# Antibody replacements against Protein NATD1

The target is Protein NATD1 from the willistoni subgroup.

Target sequence: MAKKQYPIIQEKRFFYIEIDGIRADLRYSVKDGTMIFWHTNVPEELGGQGVGKALAKVALDYALRNGLFLVIKCQFVQHYIDKYEPQYAKYLIR

Starting antibody Fv, numbered sequentially along each chain: VH: QVQLVQSGAEVKKPGASVKVSCKVSGYDIEYANIHWVRQAPGKGLEWMGGFSGVIDYAIYAQKFQGRVTMTEDTSTDTAYMELSSLRSEDTAVYYCATLEPNYYYNINEFPWGQGTLVTVSS VL: QSVVTQPPSVSAAPGQKVTISCSGSSSNTGLLFVSWYQQLPGTAPKLLIYDNNKRASGIPDRFSGSKSGTSATLGITGLQTGDEADYYCGTLQGPPRGRVFGGGTKLTVL

Backbone model:
């Protein structure tokens, strides 16, 4: 069997990925030209698979594609920027 | 199959406004990111702006800020671009387009509308 | 003001390879999410490459994209007469954010 791929799906208030019925998500809101990332939830069953990093990458790229500035309230996403994508720092406000 | 179908050609006088429509079929426009790109005769592509239905947000190219409005009507799955204070330099083919993946439908299709010729002449 | 530059024209014979470049104009204008479009005469543009190097659905692998710093390249191998078209790169630019297209490159297949 070919390796399964699990898509990251966008809803109005969160991005999510579902693997074998177990869901991880990254919650956001948009206000006044700014995308606010509130919380990342990766269940223990999905730990160690890079799921949180994948959610963060898709969400941050989405904000940039839509011309949004960033407010990061989620420590996981802030750590992701600091460690892997420091170039996103110039889009942060407040 | 996702399709974008635009309204027909228009002839306008300087100072008027034009409103071009773009009907989306194949998915709900509420979950789409519709961009507008124009091309003057014999010239290259020029991005004008876009509207994201998912987050209800418009971004406009600085050149058009104050003259352009981009909206959507989710009940008819139709996007609109309105350009005001028209000049002869605004004569162009106006395209609606998708320029990035659709994360709601998990679709990597990037359809463009057929284009709408807007001619501005006295 | 970001300027994205492409050569105005390139040419090659059928079966050969060409590359088309797309360059940012300054150190402040890195290329982000580079896309490449083909526009055949009298038609709407068609996406070939997105996110620097990913082929759009249905695009043959003789089309390829790459990005390095402030420069990006579209590669076309096994040229066919049907490849004769205008080619545009597109990218995001930094704050204030917006999209920009290169000026276009006319490919002639001789």
């Amino acid at each position: 069997m070919a390796k399964k791929q699990y898509p990251i799906i966008q809803e109005k208030r969160f991005f999510y990925i579902e693997i074998d019925g177990i869901r991880a998500d990254l919650r956001y809101s948009v206000k006044d030209g700014t995308m606010i990332f509130w919380h990342t939830n990766v269940p223990e069953e999905l730990g160690g698979q890079g799921v949180g990093k994948a959610l963060a990458k898709v969400a941050l790229d989405y904000a940039l594609r839509n011309g949004l500035f960033l407010v990061i309230k989620c420590q996981f996403v802030q750590h992701y920027i600091d460690k892997y994508e420091p170039q996103y720092a110039k889009y942060l406000i407040r | 199959q996702v399709q974008l179908v635009q309204s027909g050609a228009e002839v306008k006088k300087p100072g008027a406004s034009v409103k071009v429509s773009c009907k989306v079929s194949g998915y709900d426009i509420e979950y789409a990111n519709i961009h507008w790109v124009r091309q003057a005769p014999g010239k290259g592509l020029e991005w004008m702006g876009g509207f994201s239905g998912v987050i209800d947000y418009a971004i406009y190219a600085q050149k058009f800020q104050g003259r352009v409005t981009m909206t959507e009507d989710t009940s008819t799955d139709t996007a609109y671009m309105e350009l005001s204070s028209l000049r002869s330099e605004d004569t162009a083919v106006y395209y609606c387009a998708t320029l990035e993946p659709n994360y709601y439908y998990n679709i990597n299709e990037f359809p463009w509308g057929q284009g709408t010729l807007v001619t501005v002449s006295s | 003001q970001s300027v994205v530059t492409q050569p105005p024209s390139v040419s090659a014979a059928p079966g050969q390879k060409v590359t088309i470049s797309c360059s940012g104009s300054s150190s402040n204008t890195g290329l982000l999410f580079v896309s490449w479009y083909q526009q055949l005469p009298g038609t709407a543009p068609k996406l070939l490459i997105y996110d620097n190097n990913k082929r759009a659905s249905g695009i043959p692998d003789r089309f390829s994209g790459s990005k390095s710093g402030t420069s990006a390249t579209l590669g076309i191998t096994g040229l066919q007469t049907g490849d004769e078209a205008d080619y545009y790169c597109g990218t995001l630019q930094g704050p204030p954010r917006g999209r920009v297209f290169g000026g276009g490159t006319k490919l002639t297949v001789l």

All structures and binding effects here are model predictions, so experiments might show something different.

## Heavy CDR2 and the light-chain loops

How does the starting design fare with heavy Y57E? It comes out behind in the prediction. Heavy Tyr57 rests against target Gly33 and Leu68, whereas glutamate only grazes target Asp32 and Gly33. A negative charge probably suits this partly nonpolar patch less well than a ring does.

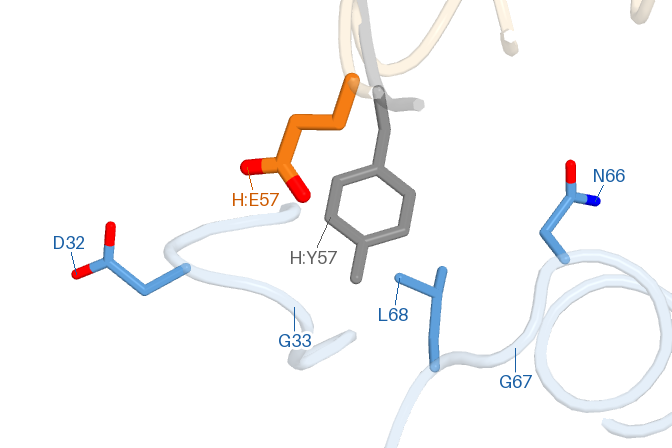
Heavy Y57E near target Asp32, Gly33 and Leu68, with the old side chain gray, the new one orange and target residues blue. The close-ups each come from a single predicted structure, whose polar contacts are dashed; only those that persist from model to model count as bonds in the text.

What does light F33Y + G94L do? The prediction stays about level. Light Tyr33 adds a hydrogen bond to target Asp61 and contact with target Leu64, while light Leu94 meets target Tyr88 and Tyr91. The extra contacts bring no clear benefit, and neither replacement is kept.

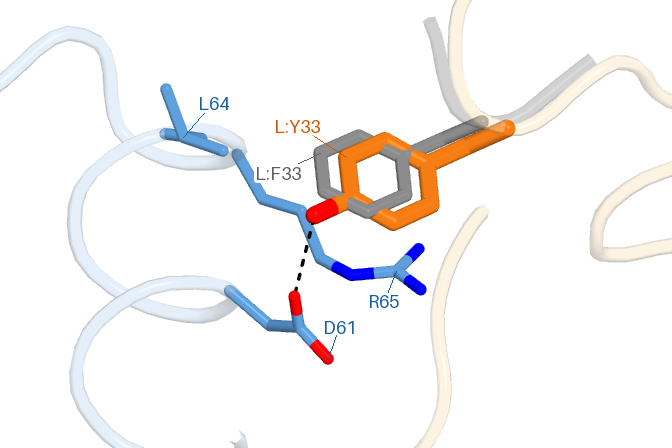
Light F33Y beside target Asp61, Leu64 and Arg65.

What about light F33P? It roughly ties with the start, which stays in place. Proline gives up the ring's contacts with target Asp61 and Arg65, suggesting that they are dispensable here.

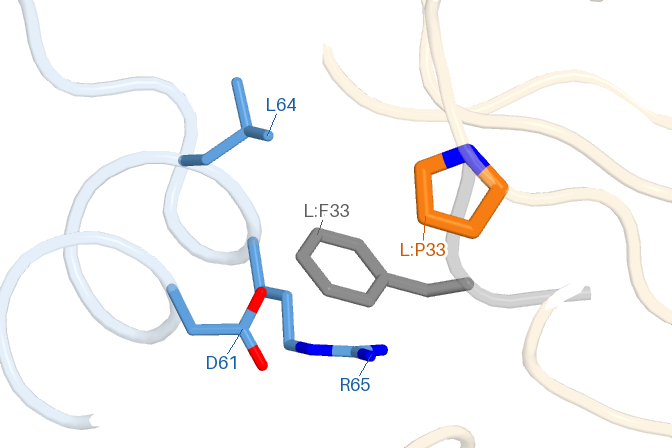
Light F33P beside target Asp61, Leu64 and Arg65.

How does heavy I59T + light D51Q compare? There is little predicted change, and the pair is set aside. Heavy Thr59 trades contact with target Gly67 for a hydrogen bond to the backbone of target Asn66. Light Gln51 loses the salt bridge to target Arg65. The effects may cancel, or both may be small.

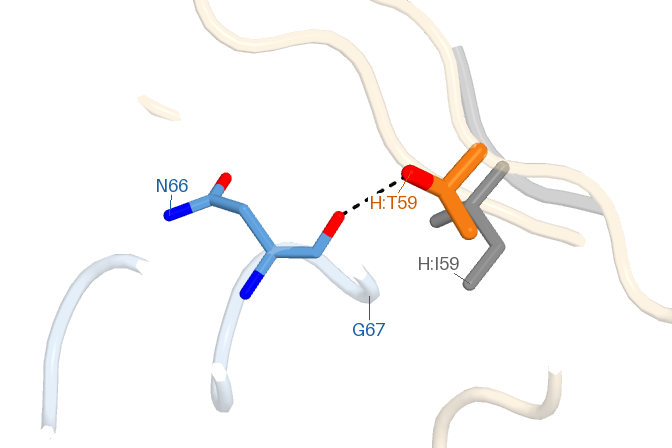
Heavy I59T next to target Asn66 and Gly67.

Where does heavy I59Y land? It comes out ahead in the prediction and becomes the best design so far. Isoleucine contacts target Gly67, while tyrosine covers target Asn66 too. The broader side chain may fit this helix end better, although contacts also shift elsewhere.

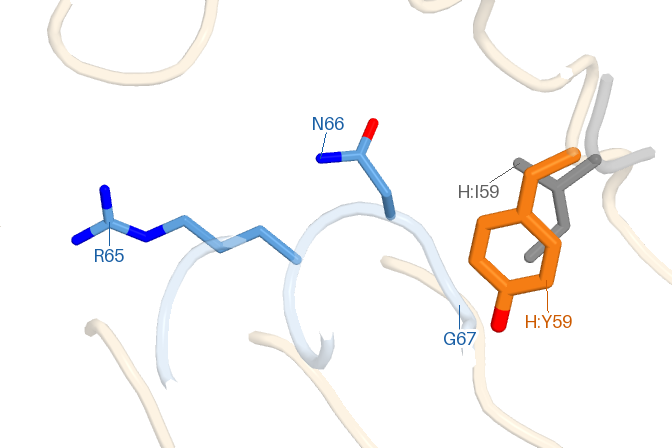
Heavy I59Y next to target Arg65, Asn66 and Gly67.

## The CDR3 loops and their neighbors

With heavy Tyr59 in place, what does light G94E do? The prediction hardly moves, so glycine stays. Glutamate lies more fully against target Lys90 and Tyr91 and forms a salt bridge with the lysine. The cost of stripping water from the charges may offset their attraction.

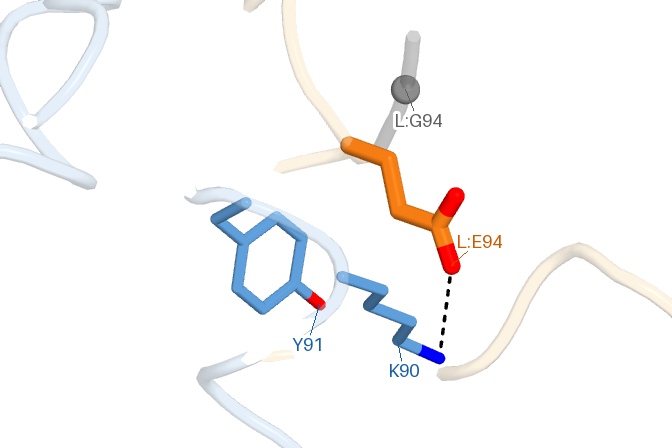
Light G94E with target Lys90 and Tyr91.

What follows from heavy S52A + Y104K? This design moves ahead in the prediction, and both replacements carry forward. Heavy Ala52 loses serine's hydrogen bond to target Tyr62. Heavy Lys104 forms a salt bridge with target Glu11, which the tyrosine only brushed. That charge pair is a plausible cause, but neither replacement is tested alone.

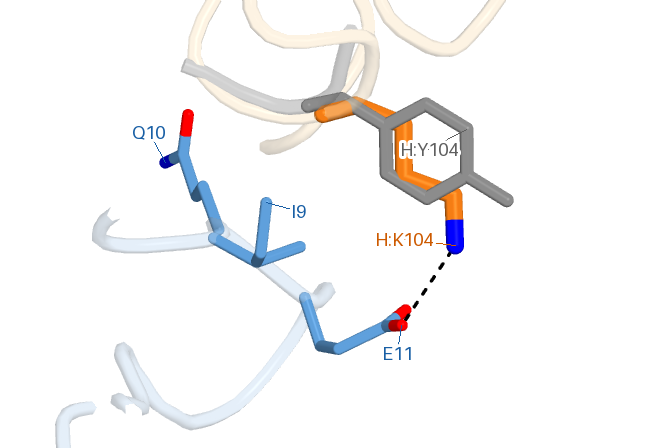
Heavy Y104K with target Ile9, Gln10 and Glu11.

How does heavy Y57E + Y103F fare? The prediction puts it behind the best design so far. Heavy Phe103 preserves the backbone hydrogen bond with target Gln10 and the contact with target Val58. Heavy Glu57 leaves target Gly33 and Leu68 for Val30, and its earlier showing makes it the likelier cause.

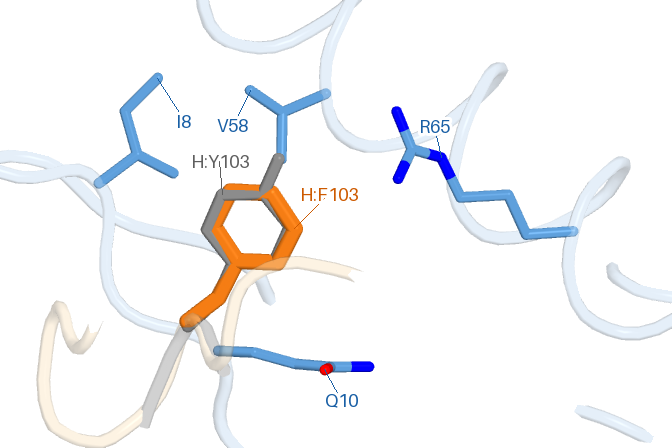
Heavy Y103F among target Ile8, Gln10, Val58 and Arg65.

What happens with heavy Y57I + P101T + K104T + light F33H? It falls behind in the prediction. Heavy Ile57 loses target Gly33 and Leu68, heavy Thr104 loses the salt bridge, and heavy Thr101 makes no lasting contact. Light His33 only skims the target helix. The cost cannot be assigned to any one loss.

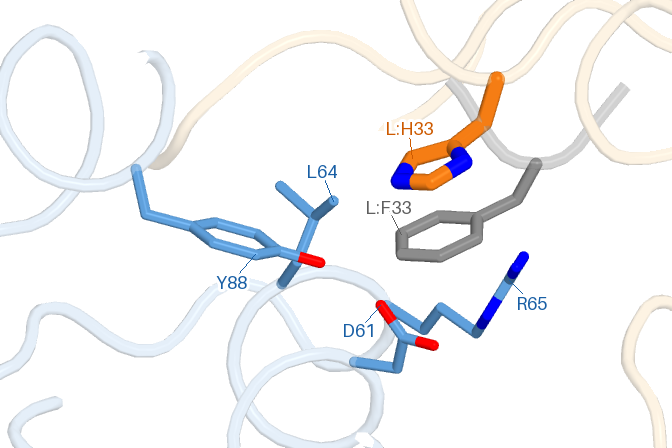
Light F33H near target Asp61, Leu64, Arg65 and Tyr88.

And heavy N33D + Y57P + light F33L + G94E? This design comes out far behind in the prediction. Heavy Asp33 loses the hydrogen bond to target Asn66, and heavy Pro57 has no stable contact. Light Leu33 still meets the helix and light Glu94 pairs with target Lys90, so the heavy-chain losses seem the likelier explanation.

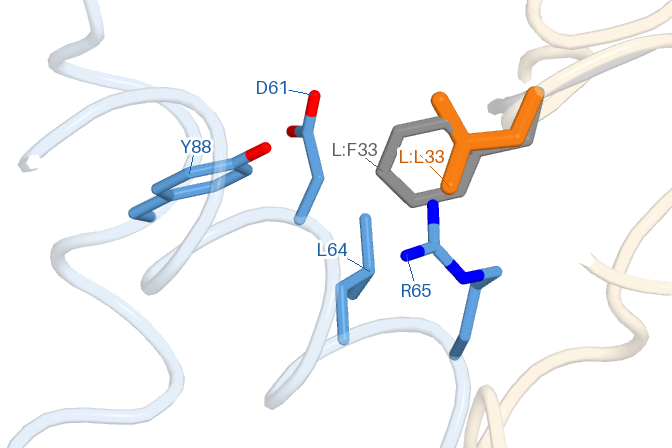
Light F33L near target Asp61, Leu64, Arg65 and Tyr88.

Where does heavy N33F + Y57T + light F33L + D51I land? It trails far behind in the prediction. The original side chains supply a hydrogen bond to target Asn66, a salt bridge to target Arg65 and two aromatic contact surfaces. The new complex cannot be modelled with confidence, so its contacts offer no explanation.

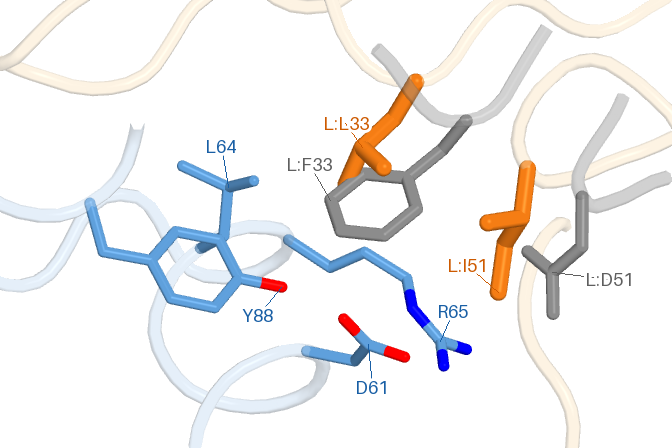
Light F33L + D51I with target Asp61, Leu64, Arg65 and Tyr88.

What does heavy Y59I + N106Q + N108D + light L92V do? It comes out ahead in the prediction and is now the best design so far. Heavy Gln106 keeps contact with target Pro7 and adds a hydrogen bond to the backbone of target Ile8. Light Val92 contacts target Arg65, where leucine met target Leu64.

The restored heavy Ile59 only grazes target Asn66 and Gly67, and heavy position 108 has no lasting contact before or after. Glutamine's longer reach may help, but the gain belongs to the whole set.

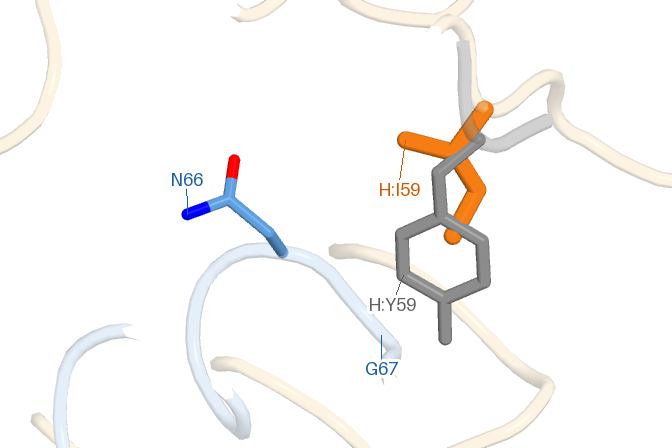
Heavy Y59I beside target Asn66 and Gly67.

## Around the target's Asp61–Asn66 helix

How does heavy N33W + light D51Y compare? It drops behind in the prediction. Heavy Trp33 lies against target Tyr62, Arg65 and Asn66 but loses asparagine's hydrogen bond. Light Tyr51 swaps the salt bridge with target Arg65 for a hydrogen bond and packing. Bulk apparently substitutes poorly for the original polar pairings.

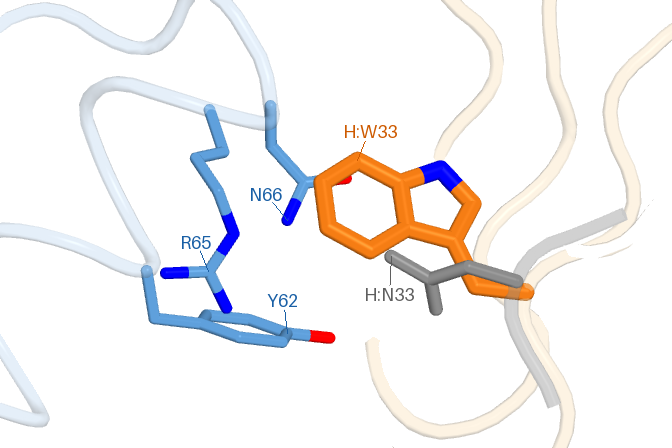
Heavy N33W with target Tyr62, Arg65 and Asn66.

What comes of heavy E30M + A52G + Y103H + light L32F? The prediction places it far behind. Heavy Met30 touches target Lys12 without the salt bridge, and heavy Gly52 loses alanine's faint contacts. Heavy His103 keeps tyrosine's contacts, while light Phe32 gains target Leu64. Lost charge pairing and a looser loop may both contribute.

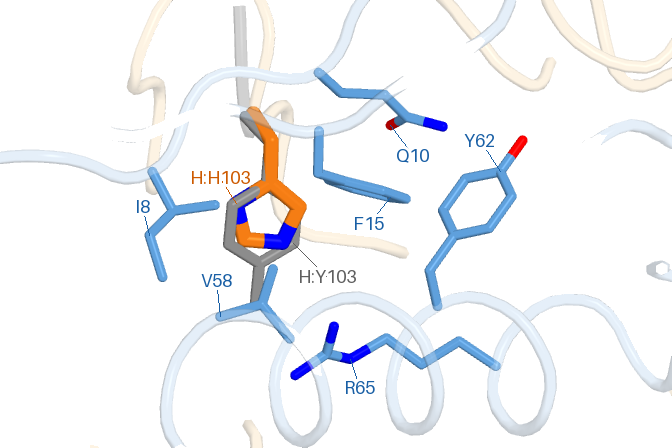
Heavy Y103H among target Gln10, Phe15, Val58 and Tyr62.

How does light L32W + F33K fare? This pair ends up behind in the prediction. Light Trp32 reaches target Asp61 and Leu64, but light Lys33 makes no stable contact, and light Asp51 loses its salt bridge to target Arg65. Since proline was tolerated at light position 33, the added charge or neighboring bulk may matter more than the missing ring.

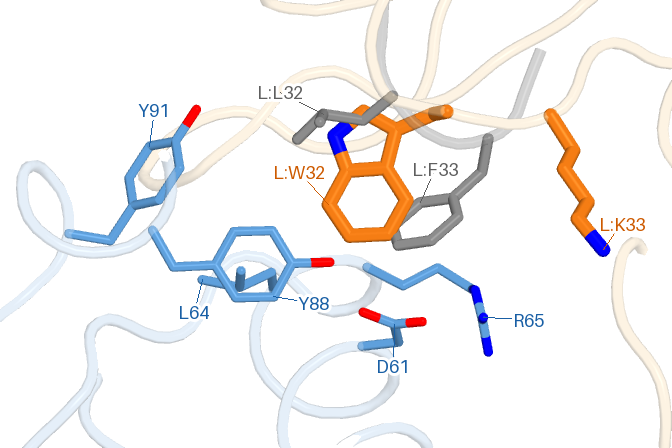
Light L32W + F33K near target Asp61, Leu64, Arg65 and Tyr91.

## Heavy CDR2 and the target loops

What does heavy Y57W do? It runs about even in the prediction, so tyrosine stays. Tryptophan keeps the contacts with target Gly33 and Leu68 and adds a hydrogen bond to the backbone of target Asn66. This supports the idea that an aromatic ring is what counts here.

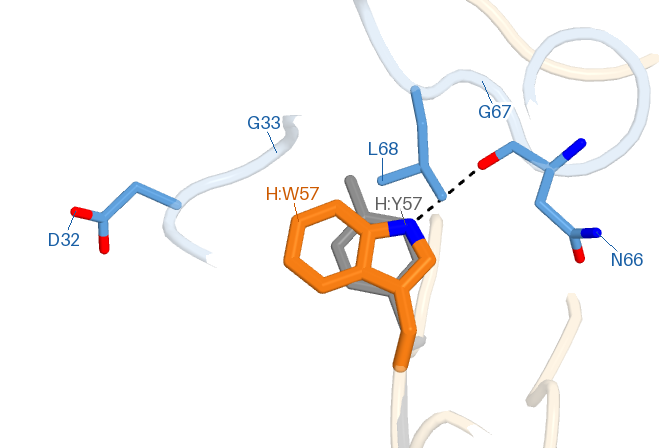
Heavy Y57W with target Gly33, Asn66 and Leu68.

What about heavy V54I + K104A + light F33M + G94I? It comes out behind in the prediction. Heavy Ile54 adds contact with target Glu11, light Met33 with target Leu64, and light Ile94 with target Tyr91. Heavy Ala104, however, cannot form the salt bridge, a loss that may outweigh the extra packing.

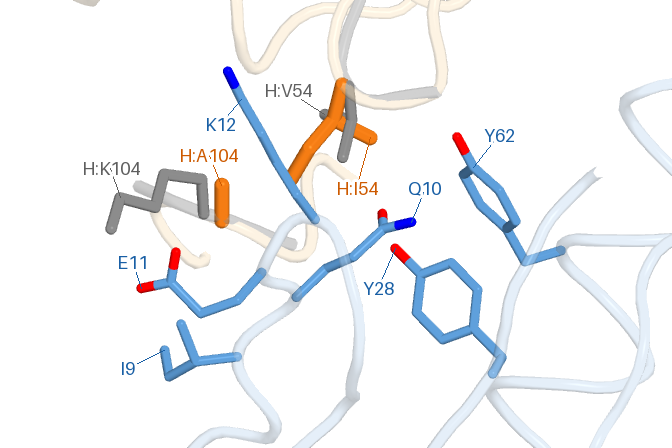
Heavy V54I + K104A near target Ile9, Gln10, Glu11 and Lys12.

Where does heavy A52T + I59Y + light F33Y + G94K land? The prediction leaves it behind. Heavy Thr52 and light Tyr33 add hydrogen bonds to target Asn66 and Asp61, respectively. Heavy Tyr59 covers target Asn66 and Gly67, and light Lys94 meets target Tyr91. Light Pro95 and Pro96 lose contact with target Leu64 and Phe69, but the contacts do not clearly explain the result.

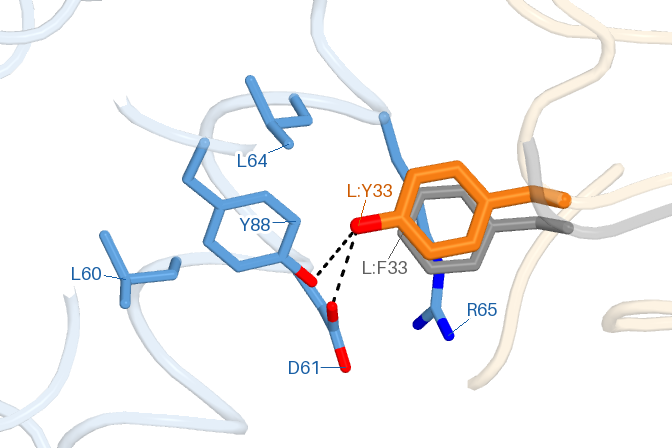
Light F33Y among target Leu60, Asp61, Leu64, Arg65 and Tyr88.

## The whole interface

The best design overall carries heavy S52A + Y104K + N106Q + N108D + light L92V, with heavy position 59 back at isoleucine. It comes out far ahead of the start in the prediction, with a confidently modelled interface.

Final sequence: VH: QVQLVQSGAEVKKPGASVKVSCKVSGYDIEYANIHWVRQAPGKGLEWMGGFAGVIDYAIYAQKFQGRVTMTEDTSTDTAYMELSSLRSEDTAVYYCATLEPNYKYQIDEFPWGQGTLVTVSS VL: QSVVTQPPSVSAAPGQKVTISCSGSSSNTGLLFVSWYQQLPGTAPKLLIYDNNKRASGIPDRFSGSKSGTSATLGITGLQTGDEADYYCGTVQGPPRGRVFGGGTKLTVL

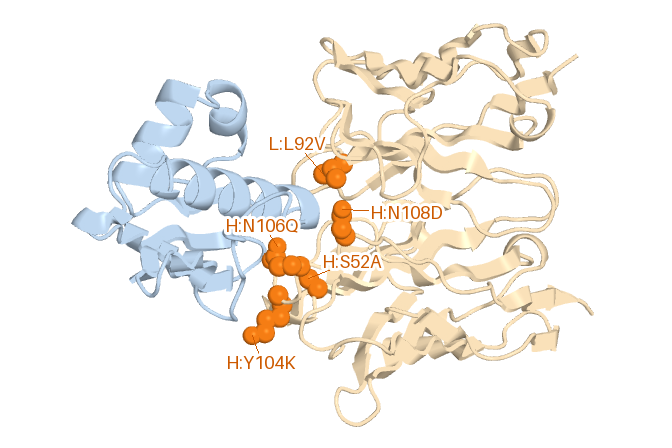
The final complex, with the target pale blue, the binder pale orange and side chains that differ from the start as orange spheres.

What does NATD1 want from a binder? The predictions most clearly favor an aromatic ring at heavy position 57, against target Gly33 and Leu68. Combined replacements also point to a small, neutral hydrogen-bonding side chain at heavy 33 for target Asn66. They likewise favor complementary charges, with heavy Lys104 facing target Glu11 and heavy Glu30 facing target Lys12.

In the favored model, heavy Tyr103 and Gln106 hydrogen-bond to the target backbone, and light Asp51 pairs with target Arg65. Heavy Val54 and Ile55 and light Pro95 and Pro96 supply nonpolar packing. Light positions 33 and 94 tolerate some variety without clear gain.

The predictions argue against glutamate at heavy 57, and against combinations that remove that ring, replace heavy Asn33 or break the salt bridges to target Glu11 or Lys12. Extra contacts alone do not reliably improve predicted binding.